Edits to a nanobody against an immunity 8 family protein

The target is an immunity 8 family protein from an unclassified Stenotrophomonas.

Target sequence: MKAVLKGMTNDYFDLEEWEPEDPLDFSLDLLLRIGGSNSSGADNFDLVVCTPKWLARYSDAGMWGRGMLVINHYDADLIRSKVVEYIDACSGEDWMSTASRLSRVFLWEFEGYKQ

Starting nanobody, numbered sequentially along the chain: QVQLQESGGGLVMTGGSLRLSCAVSGRTSNIVSYAWFRQAPGKEREFVSGMRWDTGATYSADSVKDRFTISRDKTKNTVYLQMNSLKPEDTAVYYCAAKGPFGITNLRRLSAIDYWGQGTQVTVSS

A model of the two together, with the target as the first chain:
Amino acid sequence: MKAVLKGMTNDYFDLEEWEPEDPLDFSLDLLLRIGGSNSSGADNFDLVVCTPKWLARYSDAGMWGRGMLVINHYDADLIRSKVVEYIDACSGEDWMSTASRLSRVFLWEFEGYKQ
Amino acid sequence: QVQLQESGGGLVMTGGSLRLSCAVSGRTSNIVSYAWFRQAPGKEREFVSGMRWDTGATYSADSVKDRFTISRDKTKNTVYLQMNSLKPEDTAVYYCAAKGPFGITNLRRLSAIDYWGQGTQVTVSS
Repeated sequence: MKAVLKGMTNDYFDLEEWEPEDPLDFSLDLLLRIGGSNSSGADNFDLVVCTPKWLARYSDAGMWGRGMLVINHYDADLIRSKVVEYIDACSGEDWMSTASRLSRVFLWEFEGYKQ
Repeated sequence: QVQLQESGGGLVMTGGSLRLSCAVSGRTSNIVSYAWFRQAPGKEREFVSGMRWDTGATYSADSVKDRFTISRDKTKNTVYLQMNSLKPEDTAVYYCAAKGPFGITNLRRLSAIDYWGQGTQVTVSS
């Protein structure tokens, strides 16, 4: 099956119109809607995009590094290309296997769901 | 670790205003977002308004976005909810909530919240 990005949004602002005040020091909370190319449905995944400078303020006590994309400076095209590239790399036999692979980086809304 | 203490609740007439406060203390360096939730009797706890601490950017539920405003005072480590044009439907226990830098980013989901306050009662009478 082929997984595709169906939506990429932020709750606070329109990503088409937003840039950080400091492109070297920001974080961006993304809600990703991802599903099969032959399906109308999508699951929600969470991703934090951040810079090393921003990340440093939140790592004094140590932190686990899952659920994030670290980039040196704000670049909307790079962010989109990295997200799409990872989705393409995770496509597998079926949706459950694909979503499980996606969840290695993106936080899947059904992570840990049991049948 | 992080303590959130709400105050400012009480009884108010329809059309009135209240300002809720949430005093934040403890190990707050890892908090990136604060939010207000509410729970009316017999209903599930629901998102009201959220804010990024560093930028002050805000987002509110459609039912309150023209009437309620979340804000902060960084020098007092305090988060506020200004509630205007109150309606009986706004009667609920209001909870302050805080979220760390990672994990679920969607504040509308209860599972995104790492810390909760004890709640403060708001009652809107006709």

Every structure and effect described here is a computed prediction, unconfirmed by experiment.

The first design is Met51Trp + Ala57Lys, in the binder's CDR2, where Met51 grazes the target's Tyr12 and Ala57 rests against it. This variant is predicted to bind far worse than its parent, the best design so far. No reliable pose emerges, so either enlargement could be responsible.

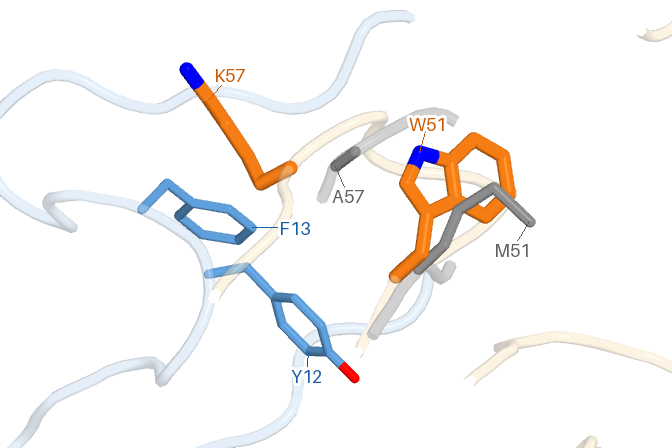
Ala57Lys and Met51Trp near Tyr12 and Phe13, with old side chains gray, new ones orange and target residues blue. Dashes in these pictures mark polar contacts in a single prediction; the text goes by what most predictions agree on, which may be fewer bonds.

Phe102Ser replaces a CDR3 ring that packs against the target's Leu55, Met63 and Met68. After this edit, the binder is predicted to bind tighter. Ser102 hydrogen-bonds to the backbone of target Trp64, and binder Pro101 reaches Met63, although binder Thr105 loses some contact with Asp46. A small hydroxyl side chain probably lets the loop settle against the target's main chain. This design becomes the parent.

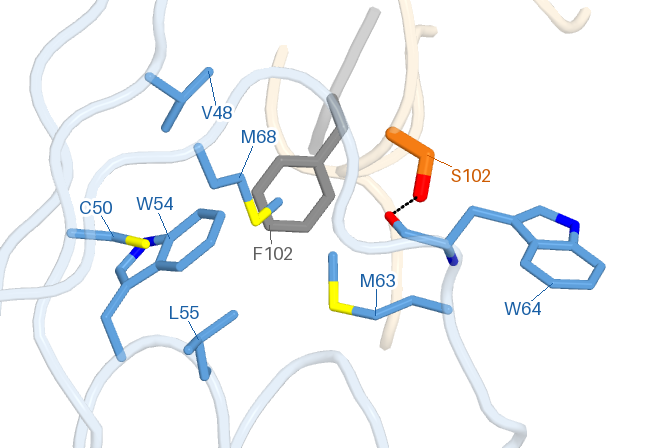
Phe102Ser among the target's Leu55, Met63, Trp64 and Met68.

Gly50Arg + Ala57Ser alters CDR2, where Gly50 skims the target's Tyr12 and Ala57 lies against Tyr12 and Phe13. Predicted affinity falls steeply relative to the parent. Ser57 keeps the packing, while Arg50 adds a salt bridge to target Asp11 and a hydrogen bond to Tyr12. These contacts do not explain the loss, though arginine may be hard to accommodate where glycine stood.

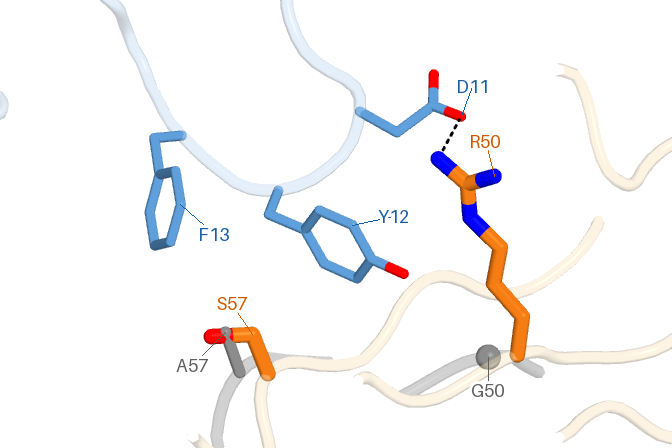
Gly50Arg and Ala57Ser beside the target's Asp11, Tyr12 and Phe13.

Asn30Ser shortens a CDR1 residue that only brushes the target's Tyr58. The variant is predicted to bind about as well as the parent. Serine is equally peripheral, and the edit is not kept.

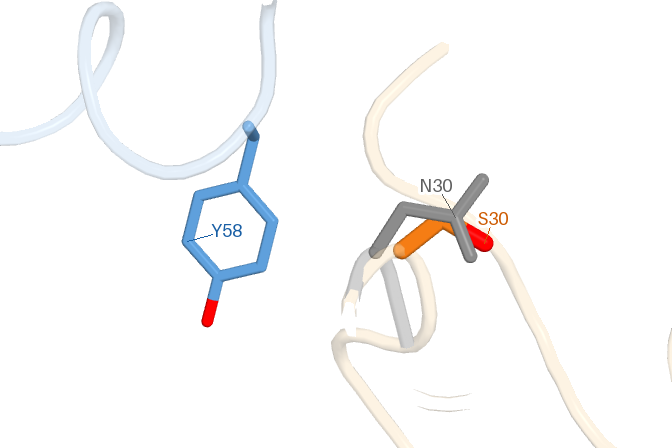
Asn30Ser near the target's Tyr58.

Pro101Trp + Ser102Phe changes the CDR3 proline lying against target Trp54, Tyr58 and Met63, and the serine bonded to Trp64. After these edits, the binder is expected to bind far more loosely, and no credible pose is found. Phenylalanine has already fared worse than serine here, and tryptophan may add crowding.

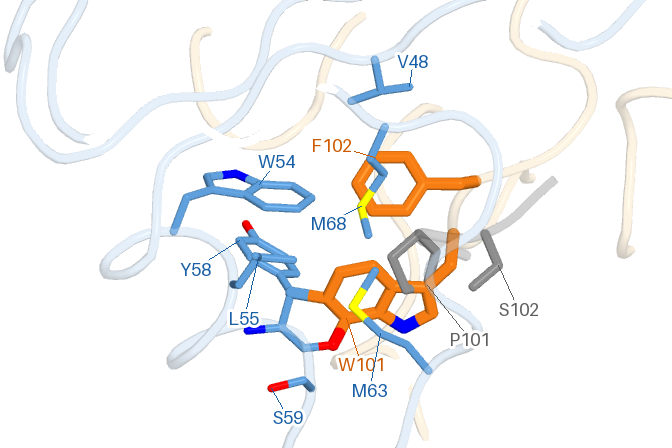
Pro101Trp and Ser102Phe by the target's Trp54, Tyr58 and Met63.

Ile31Val + Arg52Met pairs a CDR1 residue at the fringe of target Tyr58 with a CDR2 arginine that packs on Tyr12, hydrogen-bonds to Ser27 and forms a salt bridge with Asp29. Predicted affinity falls. Val31 remains marginal, and Met52 lies against Tyr12 and Phe13 but cannot replace the polar bonds. Losing those is the likelier cause, though neither edit is tested alone.

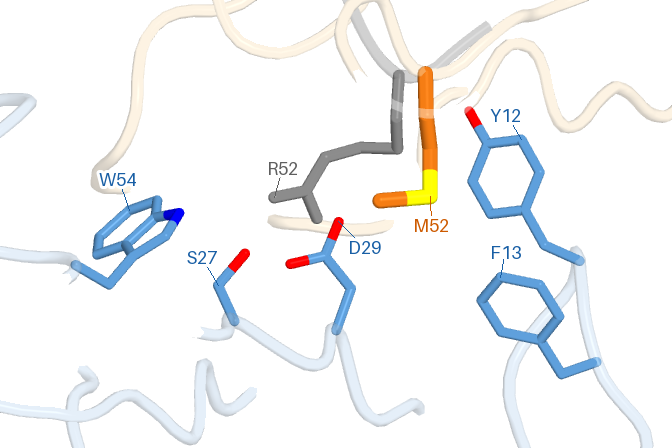
Arg52Met with the target's Tyr12, Phe13, Ser27 and Asp29.

Gly50Leu + Arg108Tyr replaces the glycine near target Tyr12 and a CDR3 arginine salt-bridged to target Asp11. The variant is predicted to bind far worse, with no dependable pose. Tyrosine lacks the positive charge that suits Asp11, and leucine may be too bulky, but their effects cannot be separated.

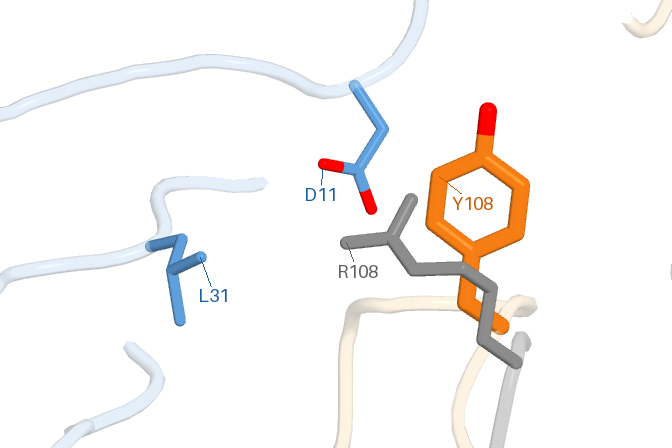
Arg108Tyr beside the target's Asp11 and Leu31.

Gly50Leu + Arg52Leu changes the same glycine along with the arginine that pairs with target Asp29. After these edits, the modelled binding is far looser, and again no pose is trustworthy. Each enlargement of Gly50 accompanies a large loss, which suggests limited room, although the missing charge could also account for this one.

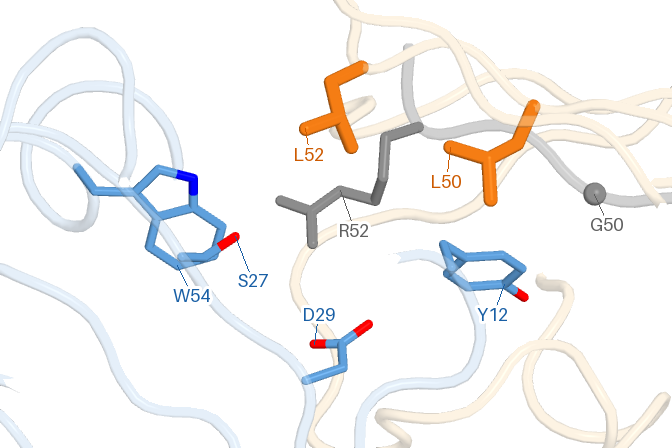
Arg52Leu and Gly50Leu near the target's Tyr12, Ser27 and Asp29.

Asn30Ser + Trp53Asp combines the CDR1 edit near target Tyr58 with replacement of a CDR2 tryptophan that has no stable target contact. Predicted affinity rises. Asp53 hydrogen-bonds to Tyr58, and the binder's neighbouring Asp54 now bonds to the target's Trp54 and Tyr58, while binder Arg52 lets go of Ser27. Since Asn30Ser alone was neutral, the gain probably comes from Asp53 helping CDR2 engage the target's helix. Both edits pass into the new parent.

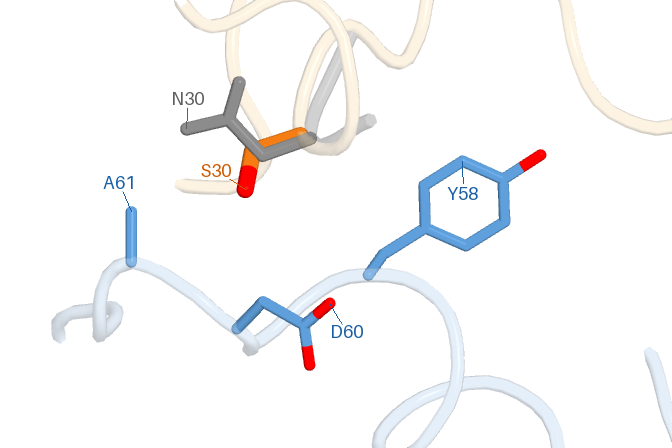
Asn30Ser near the target's Tyr58, Asp60 and Ala61.

Leu107Val shortens a CDR3 residue in faint contact with target Tyr12. The variant is predicted to bind worse. Valine is just as marginal, but binder Thr105 loses its backbone hydrogen bond to Asp46, and binder Arg109 trades its salt bridge with Glu109 for one with Asp46. The leucine may help hold the loop in shape.

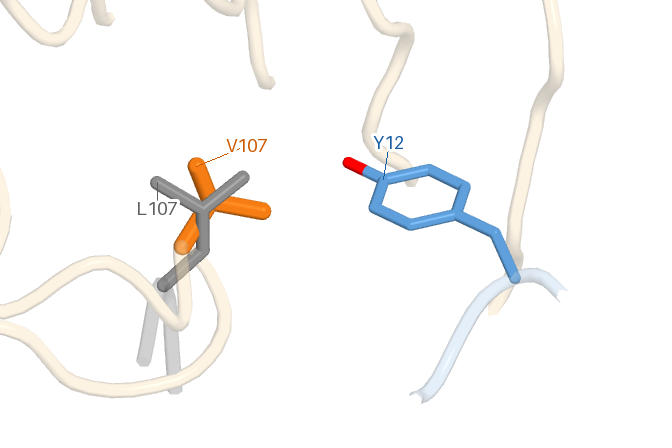
Leu107Val near the target's Tyr12.

Ser102Met + Gly103Trp enlarges the CDR3 serine bonded to target Trp64 and a glycine that grazes the target's Leu107. After these edits, the binder is expected to bind much more loosely. Met102 loses the hydrogen bond, Trp103 finds little to pack against, and the loop's bonds to Asp46 and Glu109 disappear. The added bulk may displace CDR3.

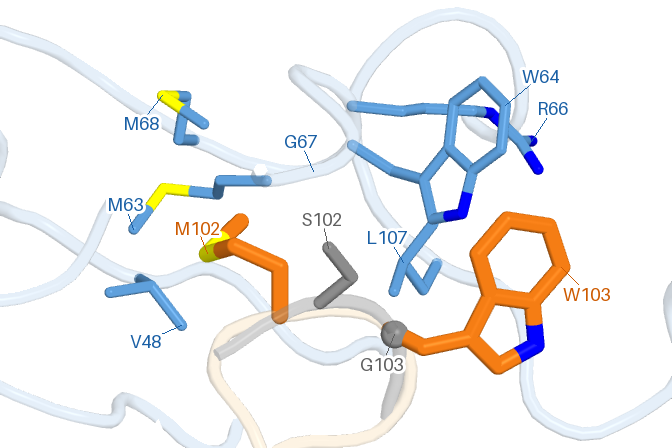
Ser102Met and Gly103Trp by the target's Trp64, Arg66 and Leu107.

Ser30Asn + Asn106Ser changes two lightly engaged residues, one in CDR1 near target Tyr58, Asp60 and Ala61, the other in CDR3 near Asp11, Leu31 and Asp46. Predicted affinity stays level. Asn30 packs on Ala61 and Ser106 hydrogen-bonds to Asp11, but binder Arg109 releases Glu109. Gains and losses may cancel, and the parent is retained.

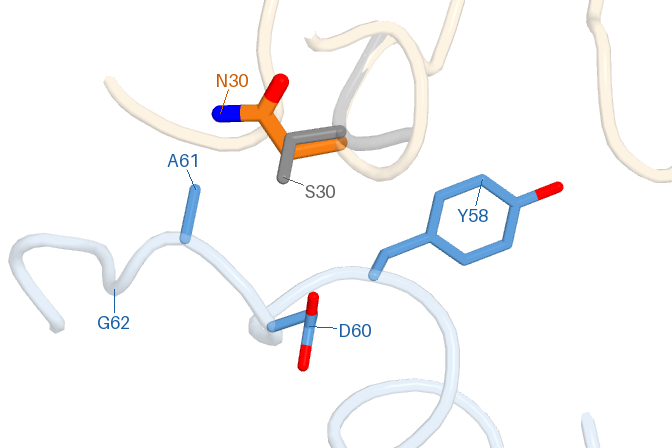
Ser30Asn beside the target's Tyr58, Asp60 and Ala61.

Met51Phe + Arg109Lys alters the methionine at the edge of target Tyr12 and the CDR3 arginine salt-bridged to target Glu109. The variant is predicted to bind worse. Phe51 adds no firm contact, Lys109 hardly reaches Glu109, and binder Thr105 loses its backbone bond to Asp46. Charge alone may be insufficient here, since lysine lacks arginine's broad hydrogen-bonding group, though Phe51 could share the blame.

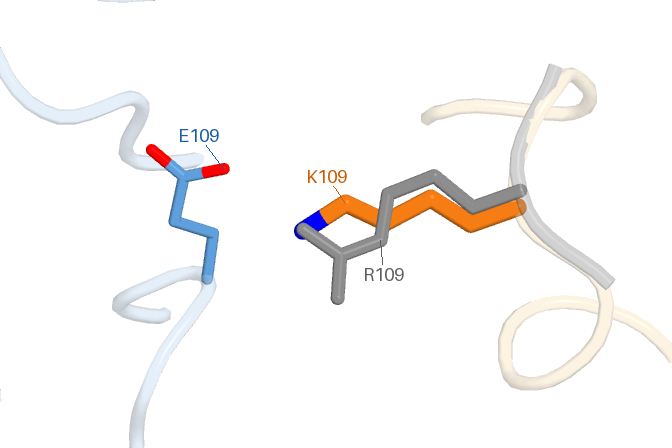
Arg109Lys beside the target's Glu109.

Asp53Ile + Thr58Trp replaces the aspartate bonded to target Tyr58 and a CDR2 threonine that skims Tyr12. After these edits, the binder is predicted to bind more loosely. Ile53 makes no lasting contact, Trp58 stays peripheral, and binder Asp54 loses its hold on the target's Trp54 and Tyr58. This fits the idea that Asp53 supports the whole network.

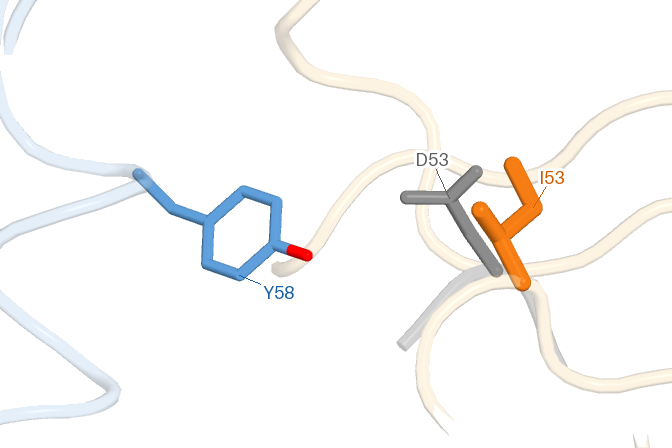
Asp53Ile near the target's Tyr58.

Pro101Asp + Ser102Pro changes the CDR3 residues that rest on target Met63 and bond to Trp64. Predicted affinity falls sharply. Pro102 packs on the target's Trp54 and Met63 but cannot donate a hydrogen bond, while Asp101 sits loosely by Met63 and Trp64, nonpolar company for a charge. The loop's bonds to Asp46 and Glu109 also go, suggesting that moving the proline reshapes it.

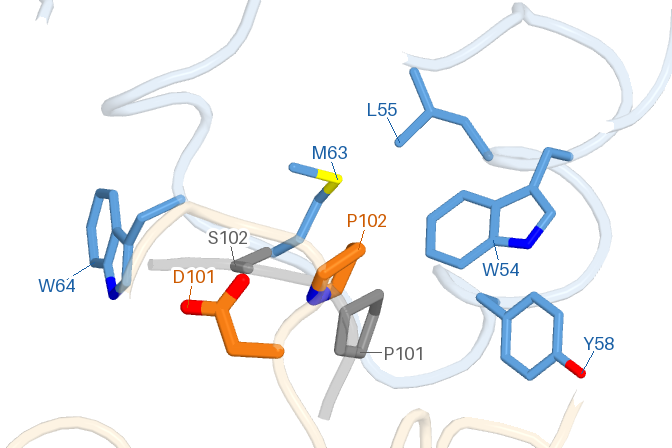
Ser102Pro and Pro101Asp near the target's Trp54, Met63 and Trp64, with the old binder laid onto the new pose.

Thr58Ser + Thr105Pro edits the CDR2 threonine near target Tyr12 and a CDR3 threonine that packs on Asp29 and Val48 and bonds through its backbone to Asp46. The variant is predicted to bind better. Ser58 stays marginal, while Pro105 gives up the hydrogen bond and packs against all three strand residues. Its ring may stiffen the loop in a fitting shape, although neither edit is isolated. Both are carried forward.

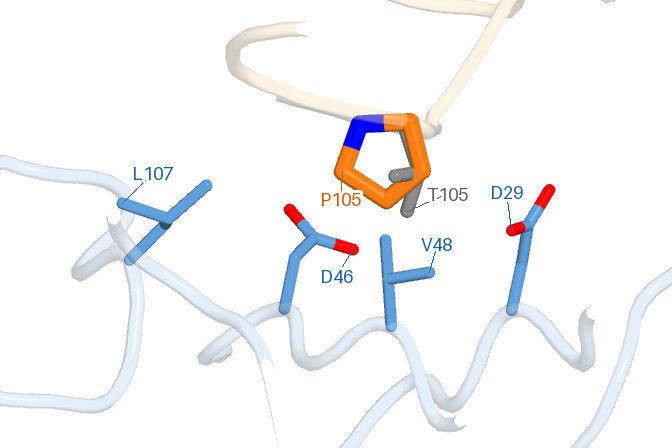
Thr105Pro against the target's Asp29, Asp46 and Val48.

Ser29Ala + Ser102Arg changes a CDR1 serine that brushes target Arg57 and Tyr58, and the serine bonded to Trp64. After these edits, the binder is expected to bind far more loosely. Ala29 sits much as serine did, whereas Arg102 keeps no steady contact. The long, charged side chain at position 102 is the more plausible cause.

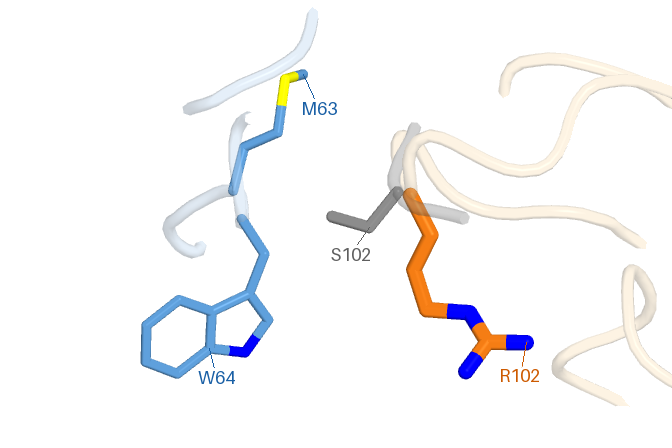
Ser102Arg near the target's Met63 and Trp64.

Ile104Asn + Pro105Tyr replaces a CDR3 isoleucine in light contact with the target's Asp46 and Leu107, and the proline lying on Asp29, Asp46 and Val48. Predicted affinity stays level. Asn104 hydrogen-bonds to the backbone of target Trp64 and Arg66, and Tyr105 packs on Leu107 and bonds to Glu111, but binder Ser102 leaves Trp64. The loop appears to exchange one set of contacts for a comparable one, and the parent stands.

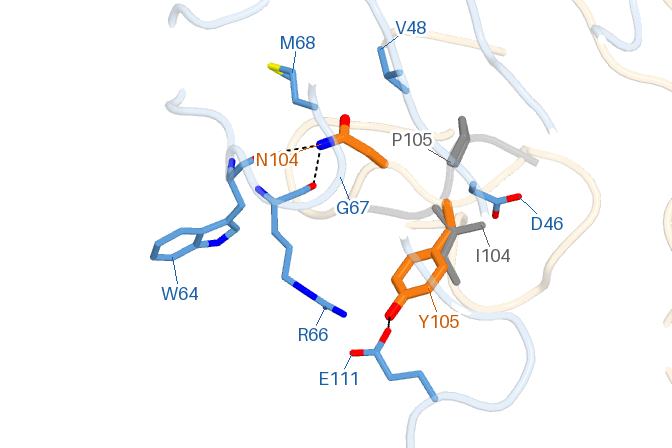
Ile104Asn and Pro105Tyr with the target's Val48, Trp64, Arg66 and Glu111.

The best design carries Asn30Ser + Trp53Asp + Thr58Ser + Phe102Ser + Thr105Pro. It has a confidently modelled interface and is predicted to bind far better than the starting nanobody.

Final sequence: QVQLQESGGGLVMTGGSLRLSCAVSGRTSSIVSYAWFRQAPGKEREFVSGMRDDTGASYSADSVKDRFTISRDKTKNTVYLQMNSLKPEDTAVYYCAAKGPSGIPNLRRLSAIDYWGQGTQVTVSS

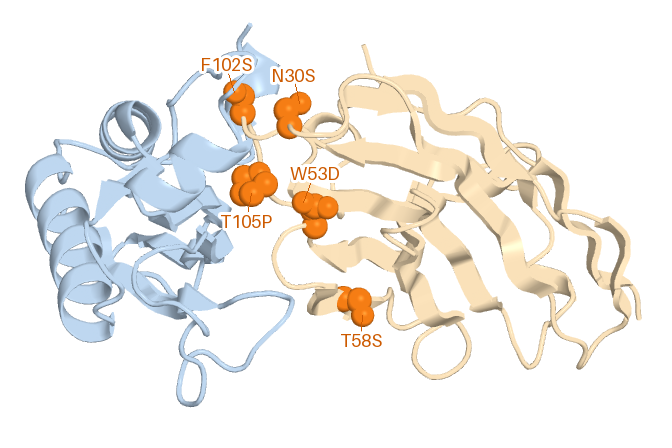
The final complex, with the target pale blue, the binder pale orange and the side chains that differ from the start as orange spheres.

Against this target, the predictions favor a small hydrogen-bond donor at binder position 102, serine facing the backbone of Trp64, with Pro101 beside it on Tyr58 and Met63. They favor aspartates at binder positions 53 and 54 to engage the target's helical Trp54 and Tyr58, against which binder Val32 also packs. Proline suits position 105, over the target's strands, though asparagine at 104 with tyrosine at 105 fares about as well. Arginines at binder positions 52, 108 and 109 meet the target's Asp29, Asp11 and Glu109, while binder Ala57 and Tyr59 cover Tyr12.

The predictions discourage replacing those arginines, shortening the binder's Leu107, and adding bulk at positions 50 and 51 or 101 to 103, though most of this evidence comes from paired edits. Position 30 accepts asparagine or serine. Throughout, the favored designs are those whose loops seem to fit the surface, and extra contacts alone do not ensure a predicted gain.